# Remodelling a nanobody against a cytochrome c domain-containing protein

The target was a mammalian (Boreoeutheria) protein annotated as cytochrome c domain-containing, and the sequence used may be just one domain of it.

Target sequence: MKLPGALLLLGAALLLTSGGDCGICPAIKEEVGLLVGPSVPDYLMFVEKYKKDNATLENAKNLKTCVDNKLTEEDKENVLSLLARIDANKYC

Starting nanobody (VHH): QVQLQESGGGLVQAGGSLRLSCAASGRTISSYIMGWYRQAPGKERELVATIYSSGLTDYADSVRGRFTIARDNAKNTVYLQMNSLNPEDTAVYYCNAKKMDEESLRVYDYWGQGTQVTVSS

Computed backbone of the complex, before any changes:
Amino acid sequence: MKLPGALLLLGAALLLTSGGDCGICPAIKEEVGLLVGPSVPDYLMFVEKYKKDNATLENAKNLKTCVDNKLTEEDKENVLSLLARIDANKYC
Amino acid sequence: QVQLQESGGGLVQAGGSLRLSCAASGRTISSYIMGWYRQAPGKERELVATIYSSGLTDYADSVRGRFTIARDNAKNTVYLQMNSLNPEDTAVYYCNAKKMDEESLRVYDYWGQGTQVTVSS
């Protein structure tokens, strides 16, 4: 499916751009949870913690809107299940 | 431990305007994300407007172009200017402050007591 694949690519890109060593795995878990969660302000507050410029925040808002419009509740549950499986991996 | 107090609600005729104020105390609001929510009878509380610490604003589609959120850090106050009001805007309006704990990454919400806005036709 295009949508789950796009979300996985986004997760990987956010990992790379956020300095994704093992010491920040909890931050990535929180980011993904907020991205698929019900609150735009909660997600953008997380993004703002790392980058406060308006262009980054507007892009994050557009991404959150896309996720909310395109992903079903089942899709969001599947994303969180995938994250839990990765988190159980010895890499982190 | 920010405390929030809303004011400026009341009865207004359709097409009219109101300005809501949210005075904060206990903490400065400059690092918080501030927002306005509303709850009409029998409905769930809904997000109306948000202002981020960067200054970016966002609005629910139902109020975009009619409502404006603004922050005055010097007065530690957030405002909601509401123009072109219609009866569907009738609700209790709540001020909200959000802050993320730096260590746990948990989001904390702080709420005011609410102010009633009633728009008559």
């Amino acid at each position: 499916m295009k949508l789950p694949g796009a979300l996985l690519l986004l997760g990987a890109a956010l990992l790379l751009t956020s300095g994704g060593d093992c010491g920040i795995c909890p931050a990535i878990k929180e980011e993904v949870g907020l991205l698929v969660g019900p609150s735009v302000p909660d997600y953008l507050m997380f993004v703002e913690k790392y980058k406060k410029d308006n262009a980054t925040l507007e892009n994050a808002k557009n991404l959150k809107t896309c996720v909310d419009n395109k992903l079903t509740e089942e899709d969001k549950e599947n994303v969180l299940s995938l994250l839990a499986r990765i988190d159980a991996n010895k890499y982190c | 431990q920010v405390q929030l107090q809303e004011s400026g609600g009341g009865l207004v005729q359709a097409g009219g305007s109101l300005r809501l104020s949210c005075a904060a105390s206990g903490r400065t609001i400059s690092s918080y994300i501030m927002g306005w929510y509303r709850q009409a009878p029998g409905k769930e509380r809904e997000l109306v407007a948000t202002i981020y610490s960067s200054g970016l604003t966002d609005y629910a589609d139902s109020v975009r172009g009619r409502f404006t959120i603004a922050r005055d850090n010097a007065k530690n106050t957030v405002y909601l200017q509401m123009n072109s009001l219609n009866p569907e805007d009738t609700a209790v309006y709540y001020c909200n402050a959000k802050k993320m704990d730096e260590e746990s990454l948990r989001v904390y919400d702080y709420w005011g007591q609410g102010t009633q806005v009633t728009v008559s036709s």

The site was largely helical. Target residues P41, L44, M45, F46 and L57 offered nonpolar surface among charged neighbours such as D42, E48, K49 and K61, and the nanobody met them mainly with CDR2 and CDR3. Numbering runs sequentially along each chain and follows no antibody scheme.

All structures and binding effects here came from computation, and none was measured. A script chose the mutations, making each design from the current lead.

## Design 1: S53Q

S53Q improved predicted affinity and became the current lead. In CDR2, the serine had made backbone and side-chain hydrogen bonds to target E48. Glutamine kept the backbone bond and lay against E48 instead, which suggests that the longer side chain's packing was worth more than the serine's hydrogen bond.

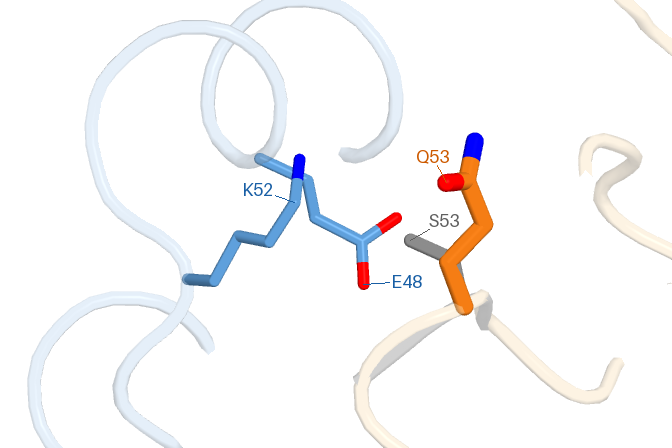
S53Q beside target E48 and K52, with the old side chain gray, the new one orange and target residues blue. Each close-up shows one of several predicted models, with close polar atoms joined by dashes; the text counts only contacts that most of the models share.

## Design 2: I33V/S54I

If tested, I33V/S54I should come out ahead of the current lead, and both mutations were carried forward. In CDR1, valine touched target M45 as isoleucine had. In CDR2, I54 gave up the serine's side-chain hydrogen bonds to target E48 and N54, kept the backbone bond to E48, and packed against E48, K52, D53, N54 and L57. That broader fit is the likelier source of the gain, though neither mutation was tried alone.

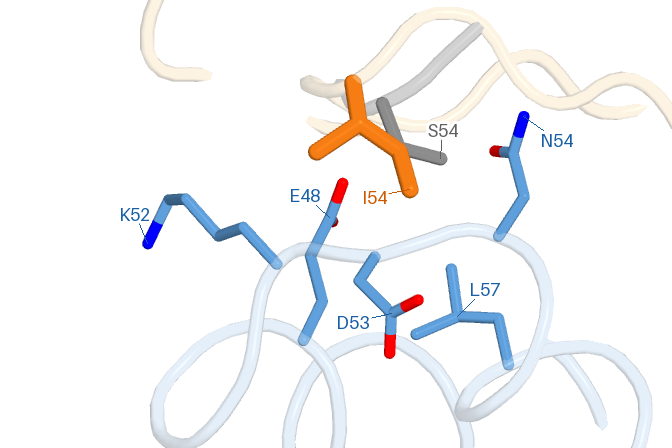
S54I with target E48, K52, D53, N54 and L57.

## Design 3: L56G/L105Y

The short version for L56G/L105Y was much weaker predicted binding. Binder L56 in CDR2 had rested on target L57, and L105 in CDR3 on target A27, E30 and K49. The variant could not be placed reliably, so there were no new contacts to read. Glycine removes packing and loosens a loop, while tyrosine needs extra room; either could have been responsible.

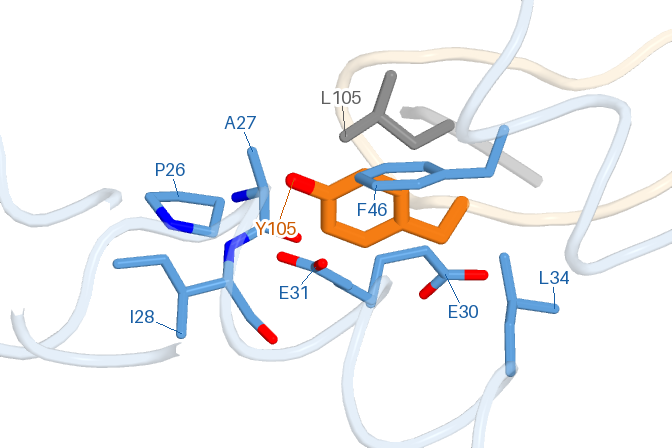
L105Y laid onto the earlier design's pose, near target P26, A27, E30 and F46.

## Design 4: I54L

With I54L, modelled affinity fell. Leucine preserved the backbone hydrogen bond to target E48 and the packing on E48, K52 and D53, but no longer reached N54 or L57. The two side chains are isomers, so shape probably mattered: isoleucine branches at the beta carbon, leucine one carbon further out.

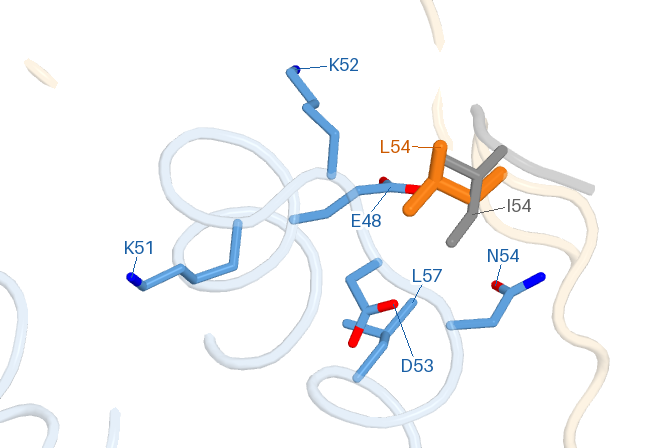
I54L with target E48, K52, D53, N54 and L57.

## Design 5: E102Y/V107N

E102Y/V107N would be expected to finish far behind the current lead. In CDR3, E102 had formed a salt bridge with target K49, and V107 had sat against target D42 and M45. No trustworthy pose emerged for the variant. Removing a charge pair and putting a polar amide beside methionine could each be costly, but their effects could not be separated.

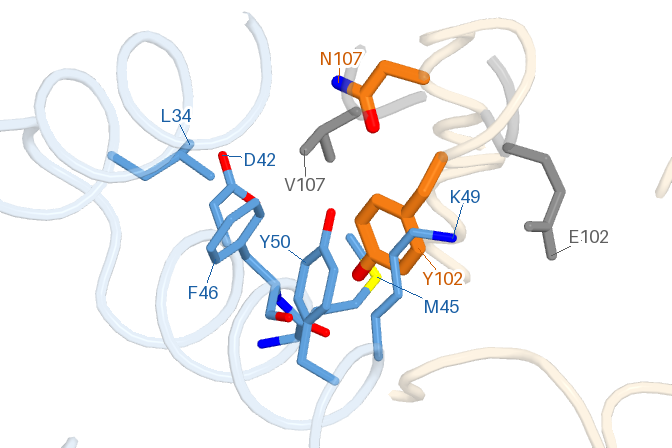
E102Y/V107N laid onto the earlier design's pose, near target D42, M45, F46 and K49.

## Design 6: V33G/Y52L

For V33G/Y52L, the forecast was weaker binding. Glycine only grazed target M45, where valine had packed. In CDR2, L52 kept the tyrosine's contacts with target L44 and L57 and picked up E48, but lost P41. Binder I54 also came away from target D53, and binder V107 from M45. Together, the smaller side chains seem to have left the nonpolar patch underfilled.

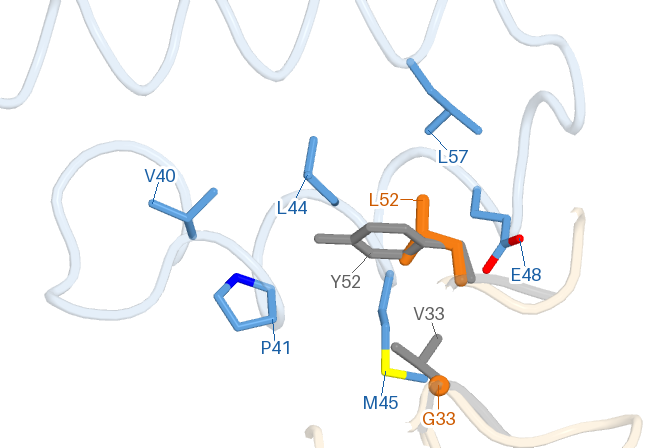
V33G/Y52L with target P41, L44, M45, E48 and L57.

## Design 7: I54V

I54V left predicted affinity about where it was, and the current lead kept its isoleucine. Valine lost target L57 but held the backbone hydrogen bond to E48 and the packing on E48, K52, D53 and N54. Since leucine had also lost L57 and fared worse, the beta branch shared by valine and isoleucine may matter more than reach.

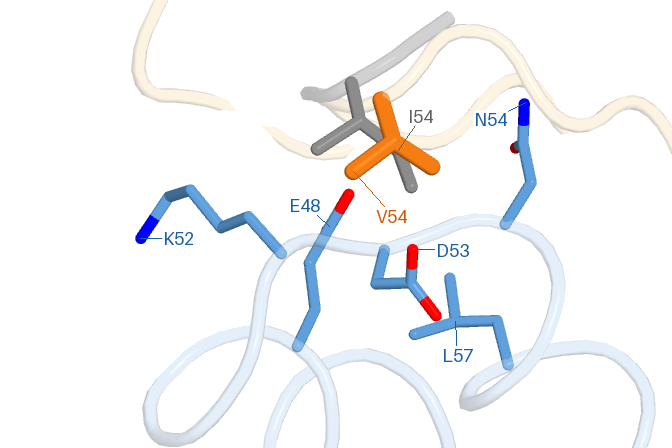
I54V with target E48, K52, D53, N54 and L57.

## Design 8: K98Q

In an assay, K98Q should fall well short of the current lead. This CDR3 lysine had packed on target P41 and M45 while forming a salt bridge with D42; glutamine kept only M45. Binder T50 lost P41 too, and binder V107 lost D42. An unfavorable approach of binder D109 to target D42 disappeared, apparently without making up for the missing charge pair and packing.

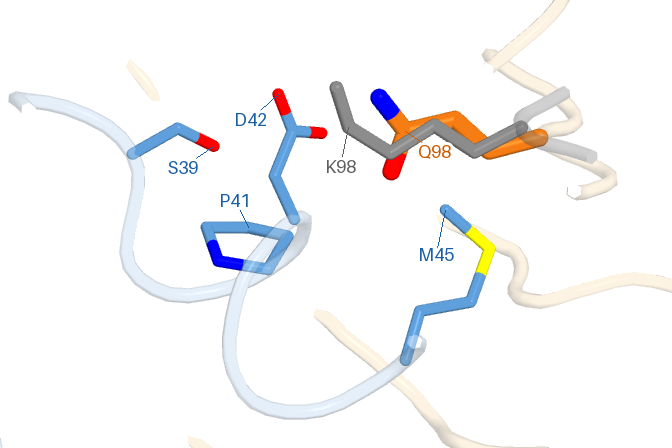
K98Q with target S39, P41, D42 and M45.

## Design 9: D58F

D58F, in brief, was predicted to bind far less well. The CDR2 aspartate had formed a salt bridge with target K61. Phenylalanine packed against target L44, E58 and K61, but could not pair with the charge. Nearby, binder Y52 traded target P41 for E48, and binder L56 picked up target N54. The added packing seems to have been a poor exchange for the salt bridge and the P41 contact.

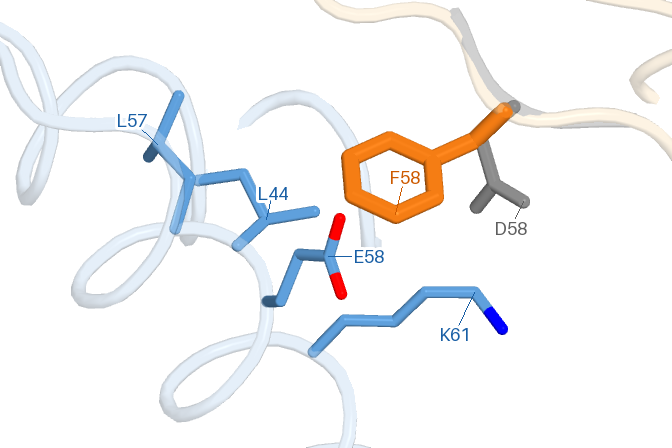
D58F with target L44, L57, E58 and K61.

## Design 10: L56Y

L56Y raised computed affinity and became the current lead. Leucine had touched only target L57, whereas tyrosine extended across L44, L57 and E58. The ring probably covered nonpolar surface that leucine had left open, and it did so with the neighbouring salt bridge from binder D58 to target K61 intact.

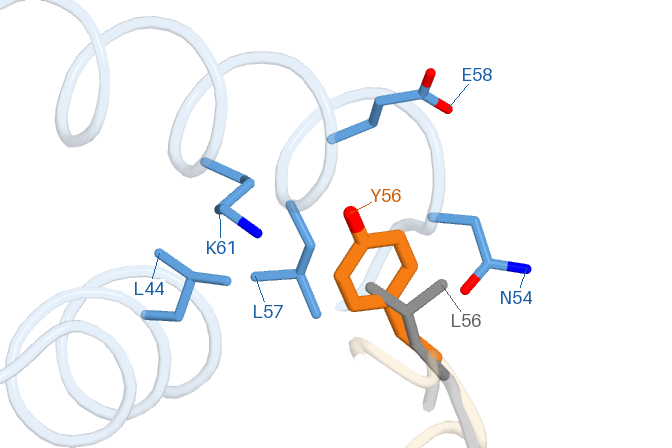
L56Y with target L44, N54, L57, E58 and K61.

## Design 11: V33D

Put to the test, V33D should trail the current lead by a wide margin. Valine had packed on target M45, and with aspartate the nanobody had no dependable pose. A plausible reason is the cost of burying a carboxylate against methionine, on a face that already carries acidic residues.

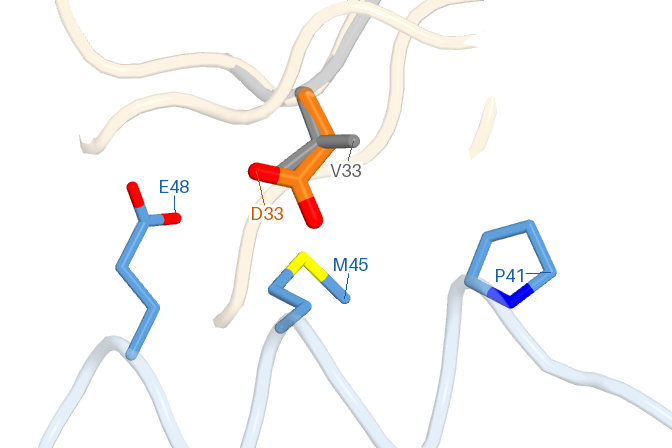
V33D laid onto the earlier design's pose, near target P41, M45 and E48.

## Design 12: Y56F/L105M

The upshot for Y56F/L105M was likely little change in binding, and neither mutation was kept. F56 reproduced the tyrosine's packing on target L44, L57 and E58, suggesting that the ring mattered more than its hydroxyl. In CDR3, leucine was by now touching target E30 and K49; methionine kept E30 and swapped K49 for A27. Small opposing effects could not be excluded.

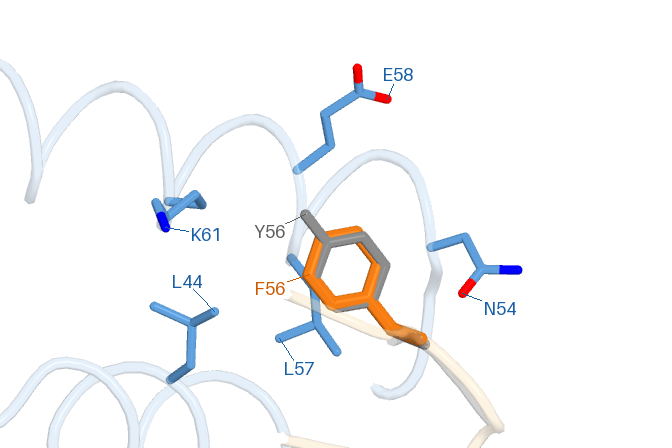
Y56F with target L44, N54, L57, E58 and K61.

## Design 13: K98T

K98T lowered predicted affinity. Like glutamine, threonine still touched target M45 but lost the P41 packing and the salt bridge to D42. The penalty was smaller than glutamine's, perhaps because the nanobody's other contacts survived.

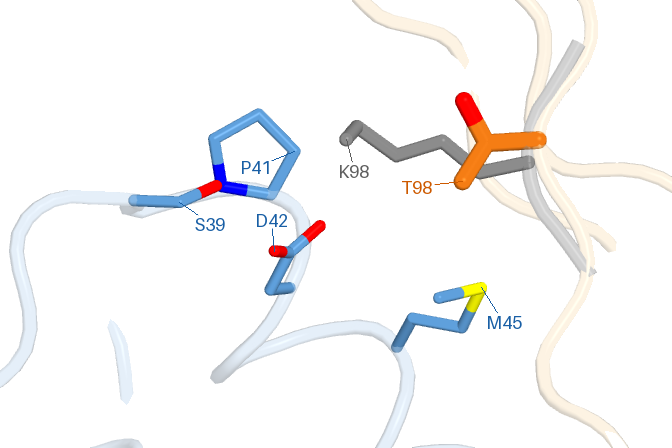
K98T with target S39, P41, D42 and M45.

## Design 14: K98M

K98M would be expected to land far below the current lead. Methionine resembles the lysine's aliphatic stem, yet it held only target M45, losing P41 and the D42 salt bridge. The pose shifted, taking binder T50 off P41 and binder D109 away from D42. Length and hydrophobicity apparently could not stand in for the positive charge.

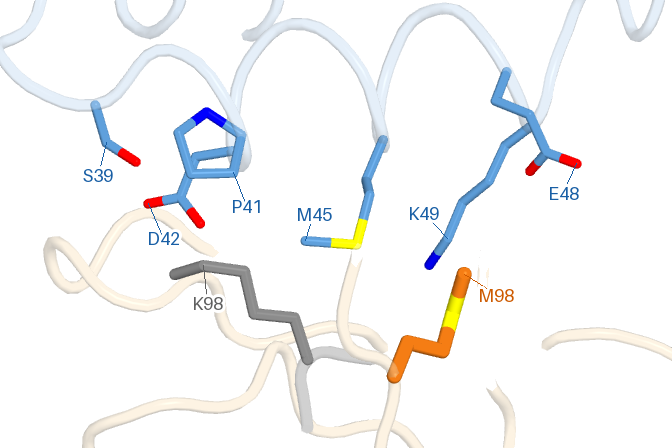
K98M with target S39, P41, D42, M45, E48 and K49.

## Design 15: I54V/L105F

In short, I54V/L105F was predicted to bind about as well as the current lead, which stayed in place. V54 kept its backbone bond to target E48 and packed on K52, D53 and L57, though not on E48 or N54. F105 let go of target K49 and spread over P26, A27, E30 and F46. Binder Y56 gained a backbone hydrogen bond to target N54, and binder D109 moved away from target D42. As I54V alone had been neutral, phenylalanine appeared tolerated, with no net benefit from the new contacts.

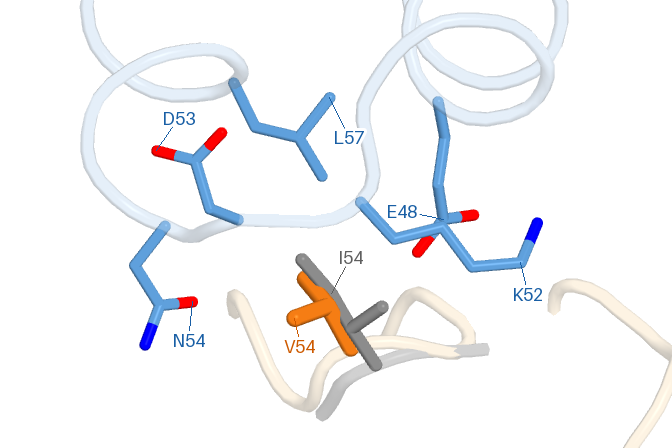
I54V with target E48, K52, D53, N54 and L57.

## Design 16: I54F

With I54F, modelled affinity dropped sharply. Phenylalanine left the isoleucine's site around target E48 and L57 altogether, making a backbone hydrogen bond to target E30 and packing on E30, G33 and L34. Binder T50 lost target P41, and binder Y56 lost target L44 and E58. The ring was probably too bulky for the original site, forcing a different pose.

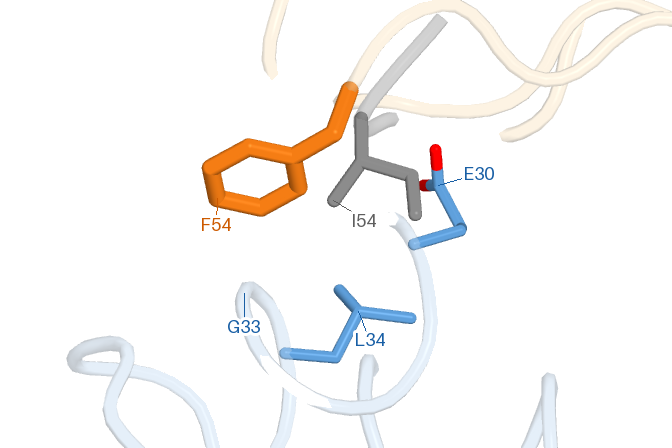
I54F with the old binder laid onto the new pose, near target E30, G33 and L34.

## Design 17: Y52F

If tested, Y52F should come out level with the current lead, and it was not adopted. Phenylalanine kept the tyrosine's contacts with target P41, L44 and L57 and added M45 and E48, while binder T50 lost P41 and binder Y56 lost L44. The gains and losses may have cancelled, and the hydroxyl appeared dispensable.

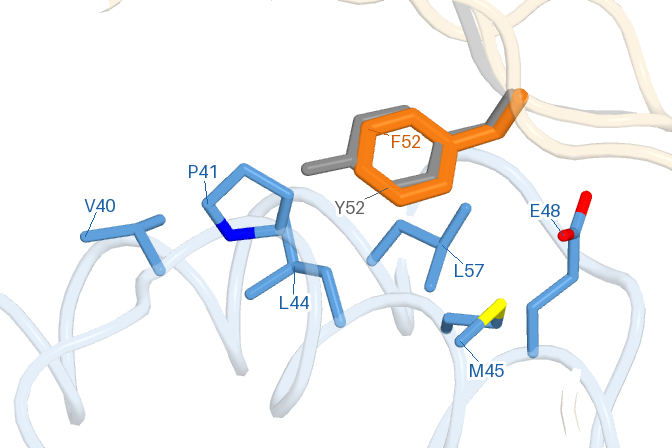
Y52F with target P41, L44, M45, E48 and L57.

## The final design

The best design overall was design 10, carrying I33V/S53Q/S54I/L56Y. It was predicted to bind far better than the starting nanobody, with a confidently modelled interface.

Final sequence: QVQLQESGGGLVQAGGSLRLSCAASGRTISSYVMGWYRQAPGKERELVATIYQIGYTDYADSVRGRFTIARDNAKNTVYLQMNSLNPEDTAVYYCNAKKMDEESLRVYDYWGQGTQVTVSS

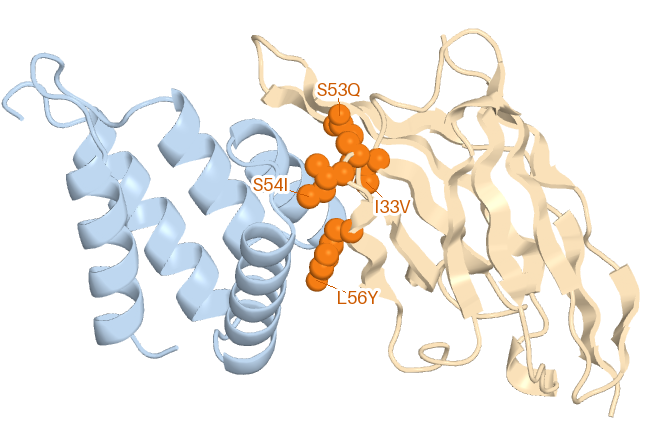
The whole final complex, with the target pale blue, the binder pale orange and the side chains that differ from the start as orange spheres.

## What this target wants from a binder

The predictions favor close nonpolar cover of target P41, L44, M45 and L57, flanked by charge pairs. CDR2 supplied much of that cover. Binder positions 52 and 56 suited aromatic rings, with phenylalanine apparently serving as well as tyrosine. Position 54 suited a compact, beta-branched isoleucine or valine, and position 53 did better with glutamine than serine; both made backbone hydrogen bonds to target E48. In CDR1, position 33 worked with valine against target M45.

Among the charges, the predictions favor keeping binder K98 opposite target D42 and binder D58 opposite target K61, since every replacement tried was computed to weaken binding. Binder E102, paired with target K49, and binder V107, on target M45, also look worth keeping, although they were only changed together. Position 105 appeared to accept leucine, methionine or phenylalanine.

The changes to avoid, on these predictions, are an acid at binder position 33, leucine or phenylalanine at 54, shrinking 33 and 52 together, combining glycine at 56 with tyrosine at 105, and giving up the salt bridges at 58 or 98, even in return for more packing.